The target is a flagellar basal body-associated FliL family protein from Piscirickettsia.

Target sequence: MKKVELKESLGYLEFDPPFTLRFLDASGRYQLLRLDFALAFQPKADYPKLLSKMPEMRHEVLSAIHNFTSNELATTSGRQKLKGELLAKMRKITKPVLKGQGQIKFVLITFMVMQ

Starting nanobody, numbered sequentially along the chain: QVQLVESGGGLVQAGGSLRLSCAASGRTLYLQYMGWFRQAPGKEREIVGAIRLSDGDTYYADSVRGRVTISRDYAQNTVYLQMNSLKPEDTAVYYCAASTAIDLPWPHFKNFPRYWGQGTQVTVSS

Predicted starting complex, target first:
Amino acid sequence: MKKVELKESLGYLEFDPPFTLRFLDASGRYQLLRLDFALAFQPKADYPKLLSKMPEMRHEVLSAIHNFTSNELATTSGRQKLKGELLAKMRKITKPVLKGQGQIKFVLITFMVMQ
Amino acid sequence: QVQLVESGGGLVQAGGSLRLSCAASGRTLYLQYMGWFRQAPGKEREIVGAIRLSDGDTYYADSVRGRVTISRDYAQNTVYLQMNSLKPEDTAVYYCAASTAIDLPWPHFKNFPRYWGQGTQVTVSS
């Protein structure tokens, strides 16, 4: 039997401050969106390398969120699309500093509220 | 904001059963996961299991698989840990934990509890 487990602890990078945005919903009302994200990555030692790219990563997160509607973000499939797009963007931004030896594994939503 | 209160700990003979409860109060609307961790003397805190509140899906650590069940009571914001076939190795302080993370794959839950209870002692004697 082969069990697929994480062989070492993942590192986690939280985006701080959280993302707070206003956007129009389908009825034309402004809604406030708060999203907290984290990146899961390996090895943990790459944390400073990832942090060095925080401004670029934050810019791309904001850009990506604006491509989604509130209805999409309210669904599991819409959130998975957002996380997939962010994962690809974060990997592209960080590849030069990780040099093929480190990798971002997941994008995680750690809190979300829409008003 | 969220308070978690464990109960149900105590002394039990090996082979016995025990049910732990965790009542959540405060701003519980945003909770997405609740779960149980334990810490034996001289060991690191480890996950026991967790439940996703949206659909009731559960996760159990290999060390307890088949011997524990996590369930919940929606009306009371309470999560239970039923432990059966208890062994002396299960002796530990058991902690309730809760998370606001959304759509979290199970391996990640152990890294994103936002709230912790104070713990309840479980002692399993030979």

Every structure and binding outcome here was predicted by computer, and none was measured in an assay.

Round 1 tried A101L/I102F in the binder's CDR3. A101 hydrogen-bonded backbone to backbone with the target's T110 and lay against it. I102 paired similarly with the target's I109, while touching R79, I109 and M112. What these substitutions did to predicted binding was weaken it severely, and no reliable pose emerged. Extra bulk may have disrupted the close approach that backbone pairing requires, though either residue could have been responsible.

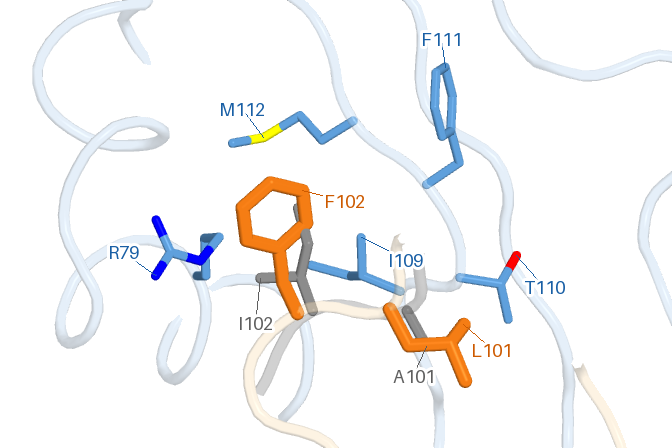
A101L/I102F near the target's R79, I109, T110 and M112, with old side chains in gray, new ones in orange and target residues in blue. The close-ups each come from a single predicted structure, whose polar contacts are dashed; the description keeps to bonds found in a majority of the models.

Round 2 combined I102V with the removal of a charge, D103S. The binder's D103 formed a salt bridge with R79 on a target helix. The pair was predicted to worsen binding greatly, leaving the binder's position uncertain. Valine offers less surface than isoleucine and serine cannot form a salt bridge, so both plausibly cost something.

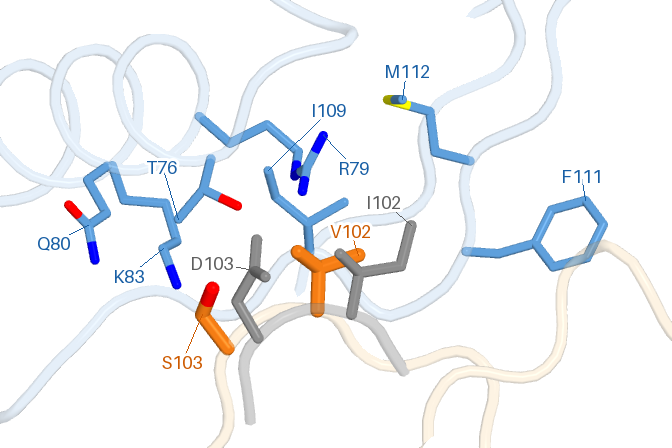
I102V/D103S beside the target's R79, K83, I109 and M112.

Round 3 paired D103S with L104F, replacing both R79's partner and a leucine that rested on the target's L108. This variant's modelled engagement with the target faded sharply, and it could not be placed with confidence. The missing charge was a recurring suspect, although the phenylalanine ring may also have fitted poorly.

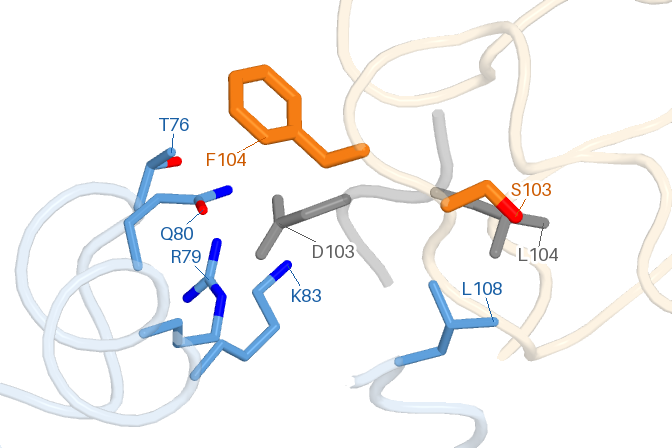
L104F/D103S laid onto the earlier design's pose, near the target's R79, K83 and L108.

Round 4 tested D103K/N111G, reversing the charge facing R79 and removing a side chain that touched and hydrogen-bonded to the target's Y12. The predicted effect was strongly unfavorable, with no dependable complex. Lysine would probably be repelled by the target's R79 and nearby K83. The starting design remained the reference, the best so far.

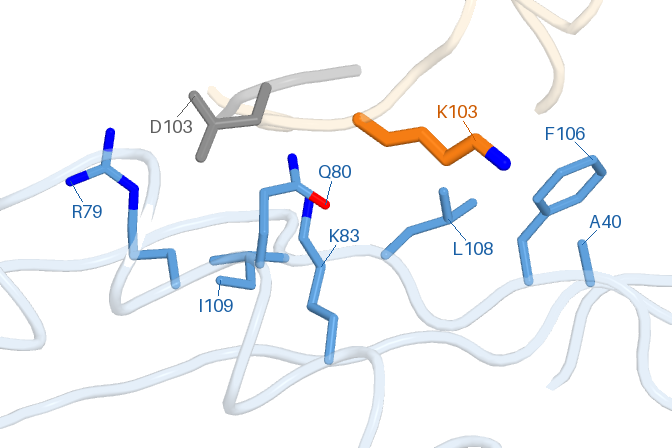
D103K laid onto the earlier design's pose, near the target's R79, Q80 and K83.

Round 5 brought Y30L/I102Y. In CDR1, Y30 lay against the target's F111 and V113, while I102 still met R79, I109 and M112. The pair strengthened predicted binding and became the reference. Both new residues kept their predecessors' contacts, including the backbone bond to I109, and the binder's D103 gained a salt bridge with K83. Tyrosine's broad face may suit the arginine and methionine there, but its share of the gain was not isolated. Its fit did suggest that A101L was the larger problem in round 1.

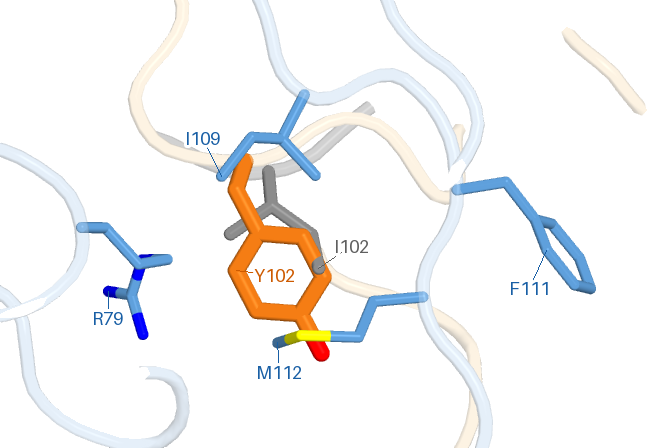
I102Y among the target's R79, I109, F111 and M112.

Round 6 made H108Y/P113I in CDR3. The binder's H108 touched the target's L10 and F106 and hydrogen-bonded to Y12, whereas P113 had no lasting contact. These substitutions tended to improve modelled binding and were carried forward. The new Y108 kept L10 and F106 but gave up the hydrogen bond, I113 stayed out of contact, and the binder's F112 lost touch with A38. The contacts did not explain the gain, though a less polar ring or a loop freed of proline might have helped.

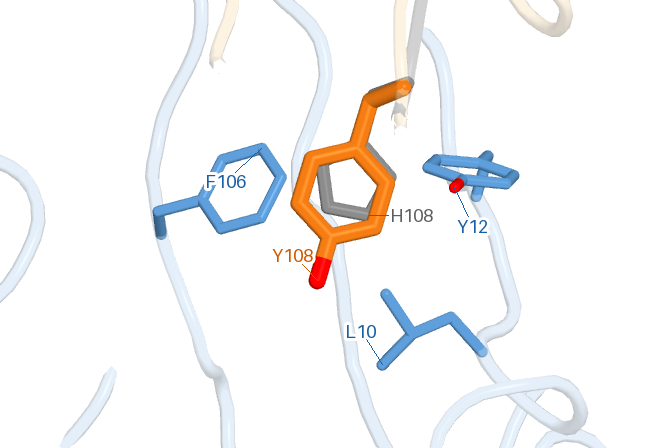
H108Y beside the target's L10, Y12 and F106.

Round 7 turned to D103L/R114V. D103 now bridged the target's R79 and K83. The binder's R114 formed a salt bridge with D36 and touched F111, but also sat near the like-charged R34. Predicted engagement fell steeply, and no trustworthy pose remained. Hydrophobic side chains could replace none of those ionic attractions, which probably outweighed any relief from repulsion.

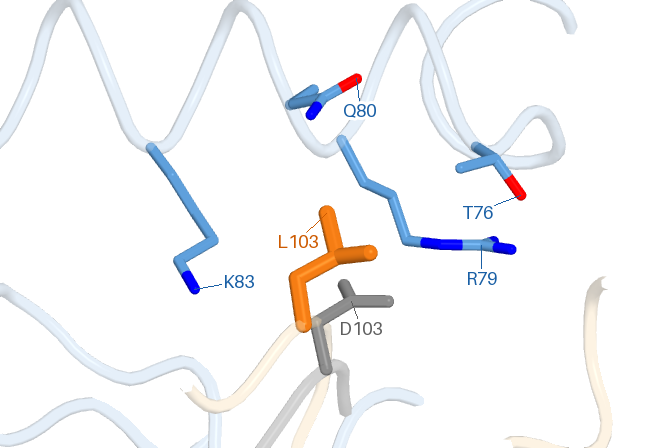
D103L near the target's T76, R79, Q80 and K83.

Round 8 introduced Y102S/L104G, shrinking the tyrosine that covered the target's R79, I109 and M112 and the leucine that met its L108. The computed effect on binding was very unfavorable, and the binder found no convincing placement. Much of the loop's contact surface had been removed, and glycine may also have made it floppier.

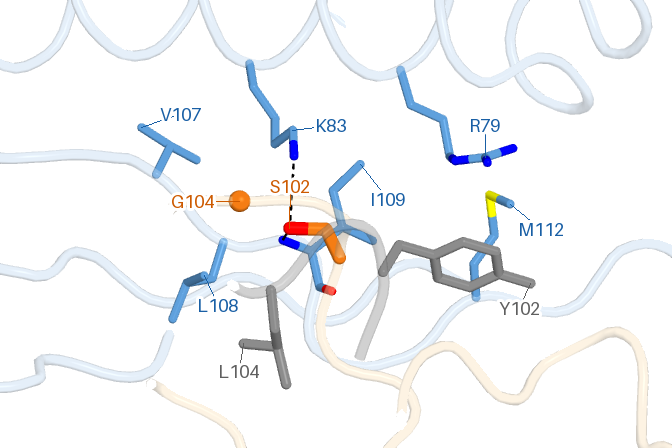
Y102S/L104G near the target's R79, L108, I109 and M112.

Round 9 changed the same tyrosine and a nearby threonine with T100Y/Y102D. The binder's T100 hydrogen-bonded to the backbone of the target's T110 and touched F111. Predicted binding weakened drastically, and the pose was unresolved. Although aspartate might seem a natural partner for R79, it would also put a charge beside the nonpolar I109 and M112. A tyrosine at 100, meanwhile, was probably too long to reproduce threonine's hydrogen bond.

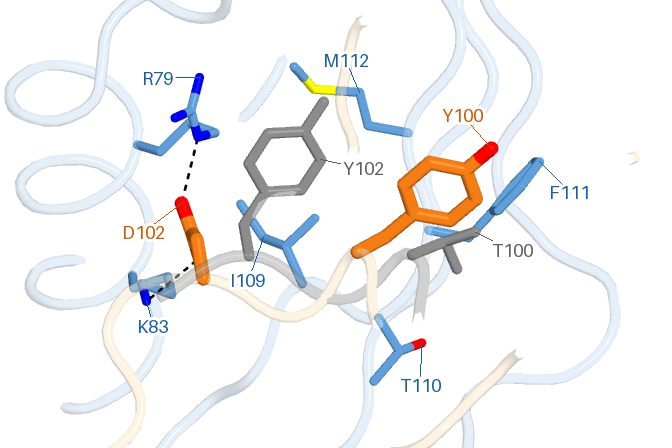
Y102D/T100Y near the target's R79, I109, T110, F111 and M112.

Round 10 moved to CDR1 with L30W/Y33H. L30 leaned on the target's F111 and V113, and Y33 made no consistent contact. The pair was predicted to improve binding and became the reference. W30 touched only F111, H33 remained off the interface, and the binder's R114 lost its salt bridge with D36. Tryptophan's large ring may have covered F111 better, but the contacts showed no obvious gain, and an indirect effect of H33 was possible.

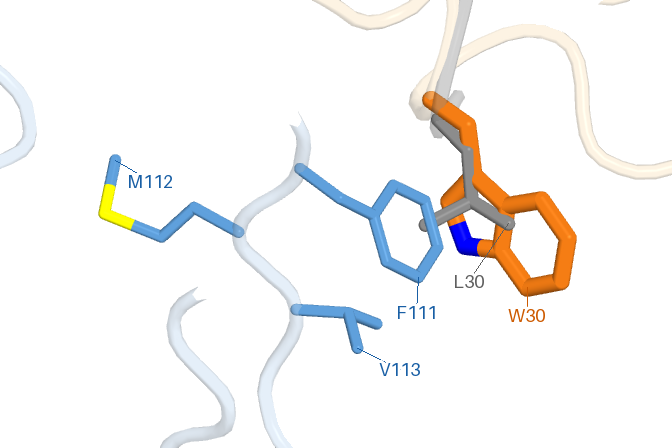
L30W beside the target's F111, M112 and V113.

Round 11 tried Y102S/Y108F, replacing the tyrosines that met the target's R79, I109 and M112 at one site and L10 and F106 at the other. Modelled engagement dropped markedly. S102 kept the backbone bond and still touched R79 and I109, but lost M112. F108 added the target's V4, A40 and L108, and the binder's P107 reached V4, while A101 and L104 both slipped off L108. The new contacts apparently could not make up for thinner packing along the backbone-paired stretch.

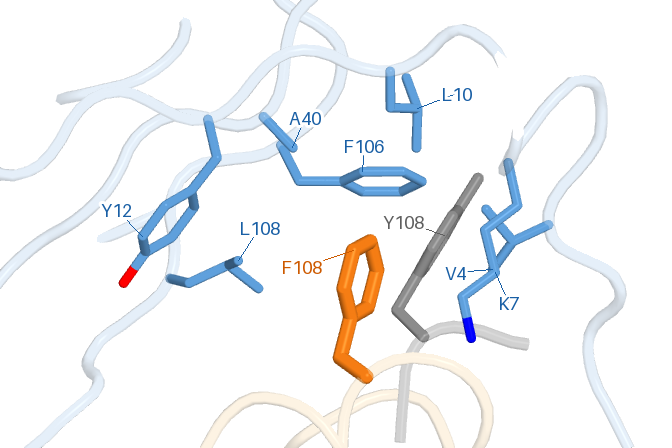
Y108F among the target's V4, L10, A40, F106 and L108.

Round 12 tested W106L/N111Y. The binder's W106 had no persistent target contact, while N111 touched and hydrogen-bonded to Y12. The predicted effect was roughly neutral, so the reference stayed. L106 made no steady contact either, Y111 traded Y12 for the target's L10, and the binder's F112 picked up F106. The new packing may have offset the lost hydrogen bond, which suggested that D103K had done more harm than N111G in round 4.

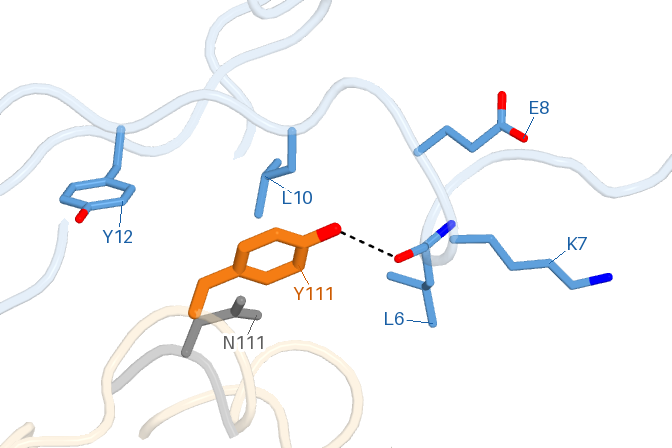
N111Y near the target's L6, L10 and Y12.

Round 13 made A101R/L104V. Both original residues touched the target's L108, and A101 also lay against T110 and bonded to its backbone. The pair greatly weakened predicted binding, leaving no credible pose. As with leucine earlier, a larger residue at 101 may have lacked room against the target strand, and valine at 104 may have been too short to reach L108.

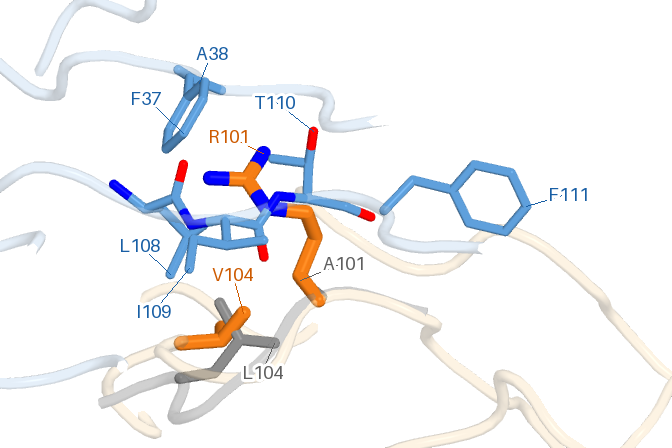
A101R/L104V laid onto the earlier design's pose, near the target's A38, L108 and T110.

Round 14 combined D103V/N111D, altering the binder's partner for R79 and K83 and its partner for Y12. Modelled binding became far worse, and the complex could not be reliably assembled. Since position 111 had tolerated a change, losing D103 was the likelier cause. An acid at 111 evidently did not make up for it.

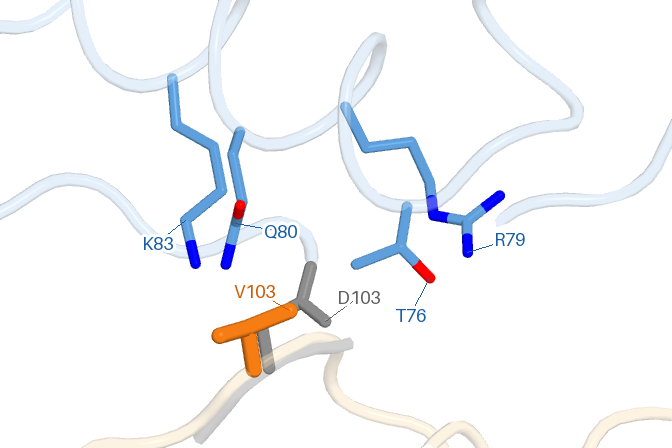
D103V near the target's T76, R79, Q80 and K83.

Round 15 brought W30F/R114L. W30 rested on the target's F111, and R114 by now only grazed T110 and F111. Predicted engagement declined steeply. F30 touched both F111 and V113, while L114 held no steady contact. Those changes hardly explained so large a loss. The smaller ring may have covered F111 less well, or arginine may have helped through longer-range electrostatics or by supporting the loop.

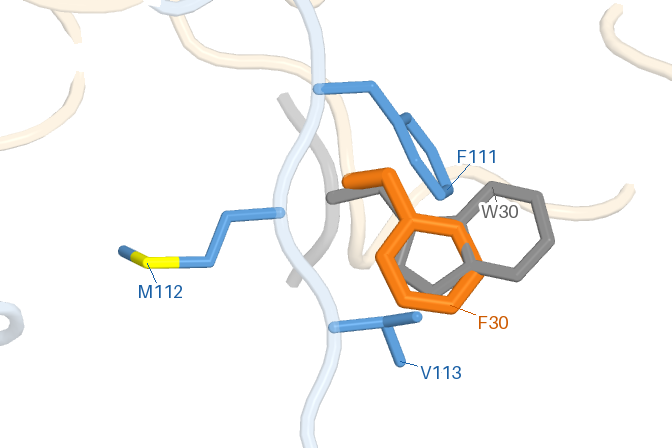
W30F beside the target's F111, M112 and V113.

Round 16 tried T100V/F112Y, removing the hydroxyl that bonded to the target's T110 backbone and adding one to a ring that lay on Y12, L108 and T110. The computed effect was unfavorable. Y112 kept that packing and hydrogen-bonded to E14, and the binder's Y108 gained Y12 and A40. However, V100 retained only F111, A101 lost its backbone bond, and both A101 and L104 left the target's L108. Threonine's hydroxyl may have been holding this stretch in register.

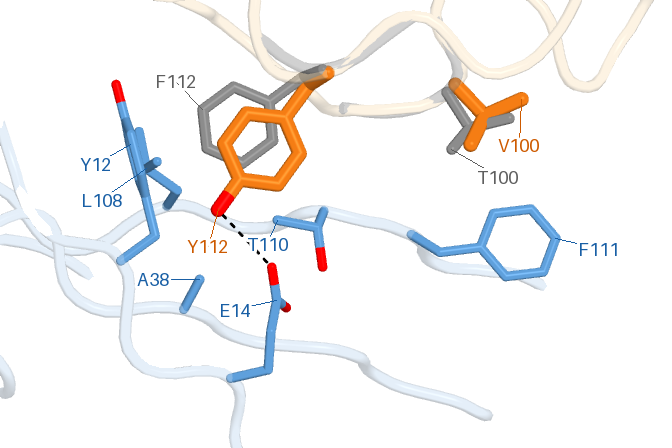
F112Y/T100V among the target's Y12, E14, L108, T110 and F111.

Round 17 made Y108I/F112W. The binder's Y108 touched the target's L10 and F106, while F112 lay on Y12, L108 and T110. The pair strengthened predicted binding and became the reference. I108 left L10 and settled against Y12, F106 and L108. W112 kept the old ring's contacts and extended to E14 and A38, while A101 lost contact with L108 but kept its backbone bond. A compact residue beside a broad one may have fitted this face of the target's strands better, though neither was tested alone.

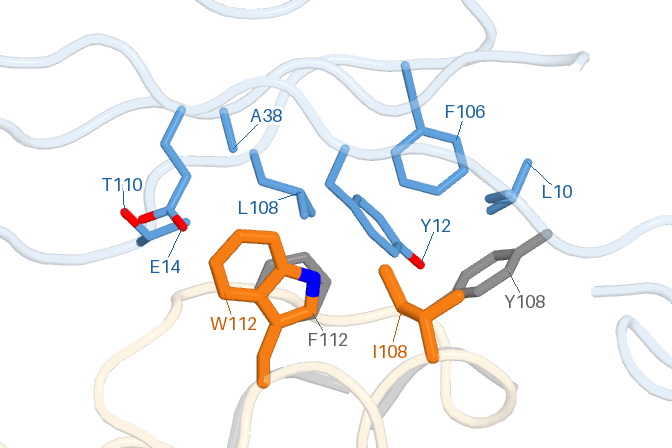
F112W/Y108I among the target's Y12, E14, A38, F106, L108 and T110.

That variant was the best overall. It differed from the start by Y30W/Y33H/I102Y/H108I/F112W/P113I, had a confidently modelled interface, and was predicted to bind far better than the starting nanobody.

Final sequence: QVQLVESGGGLVQAGGSLRLSCAASGRTLWLQHMGWFRQAPGKEREIVGAIRLSDGDTYYADSVRGRVTISRDYAQNTVYLQMNSLKPEDTAVYYCAASTAYDLPWPIFKNWIRYWGQGTQVTVSS

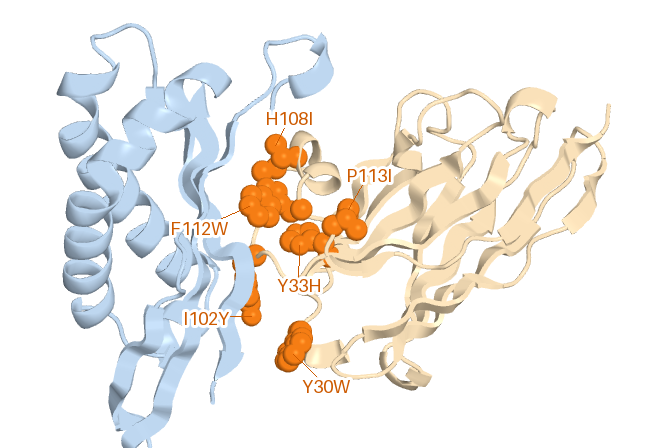
The final complex, with the target in pale blue, the binder in pale orange and side chains that differ from the start as orange spheres.

Because substitutions came in pairs, the preferences at individual positions are inferences. The predictions favor a CDR3 that pairs with the target's backbone at I109 and T110, using a hydroxyl-bearing threonine at 100, a small alanine at 101 and a broad tyrosine at 102 to cover R79, I109 and M112. They favor aspartate at 103, facing the target's R79 and K83, and leucine at 104 against its L108. Around that core, they favor hydrophobic coverage: tryptophan at binder position 30 on F111, isoleucine at 108 against Y12, F106 and L108, and tryptophan at 112 across Y12, E14, A38, L108 and T110. Binder positions 106 and 111 appear more forgiving.

The predictions argue against bulk at 101, small polar residues at 102, and giving up the acid at 103, whose every replacement accompanied a large predicted loss. They also counsel caution in replacing T100, L104 or R114, and in gaining contacts elsewhere at the expense of the backbone-paired stretch.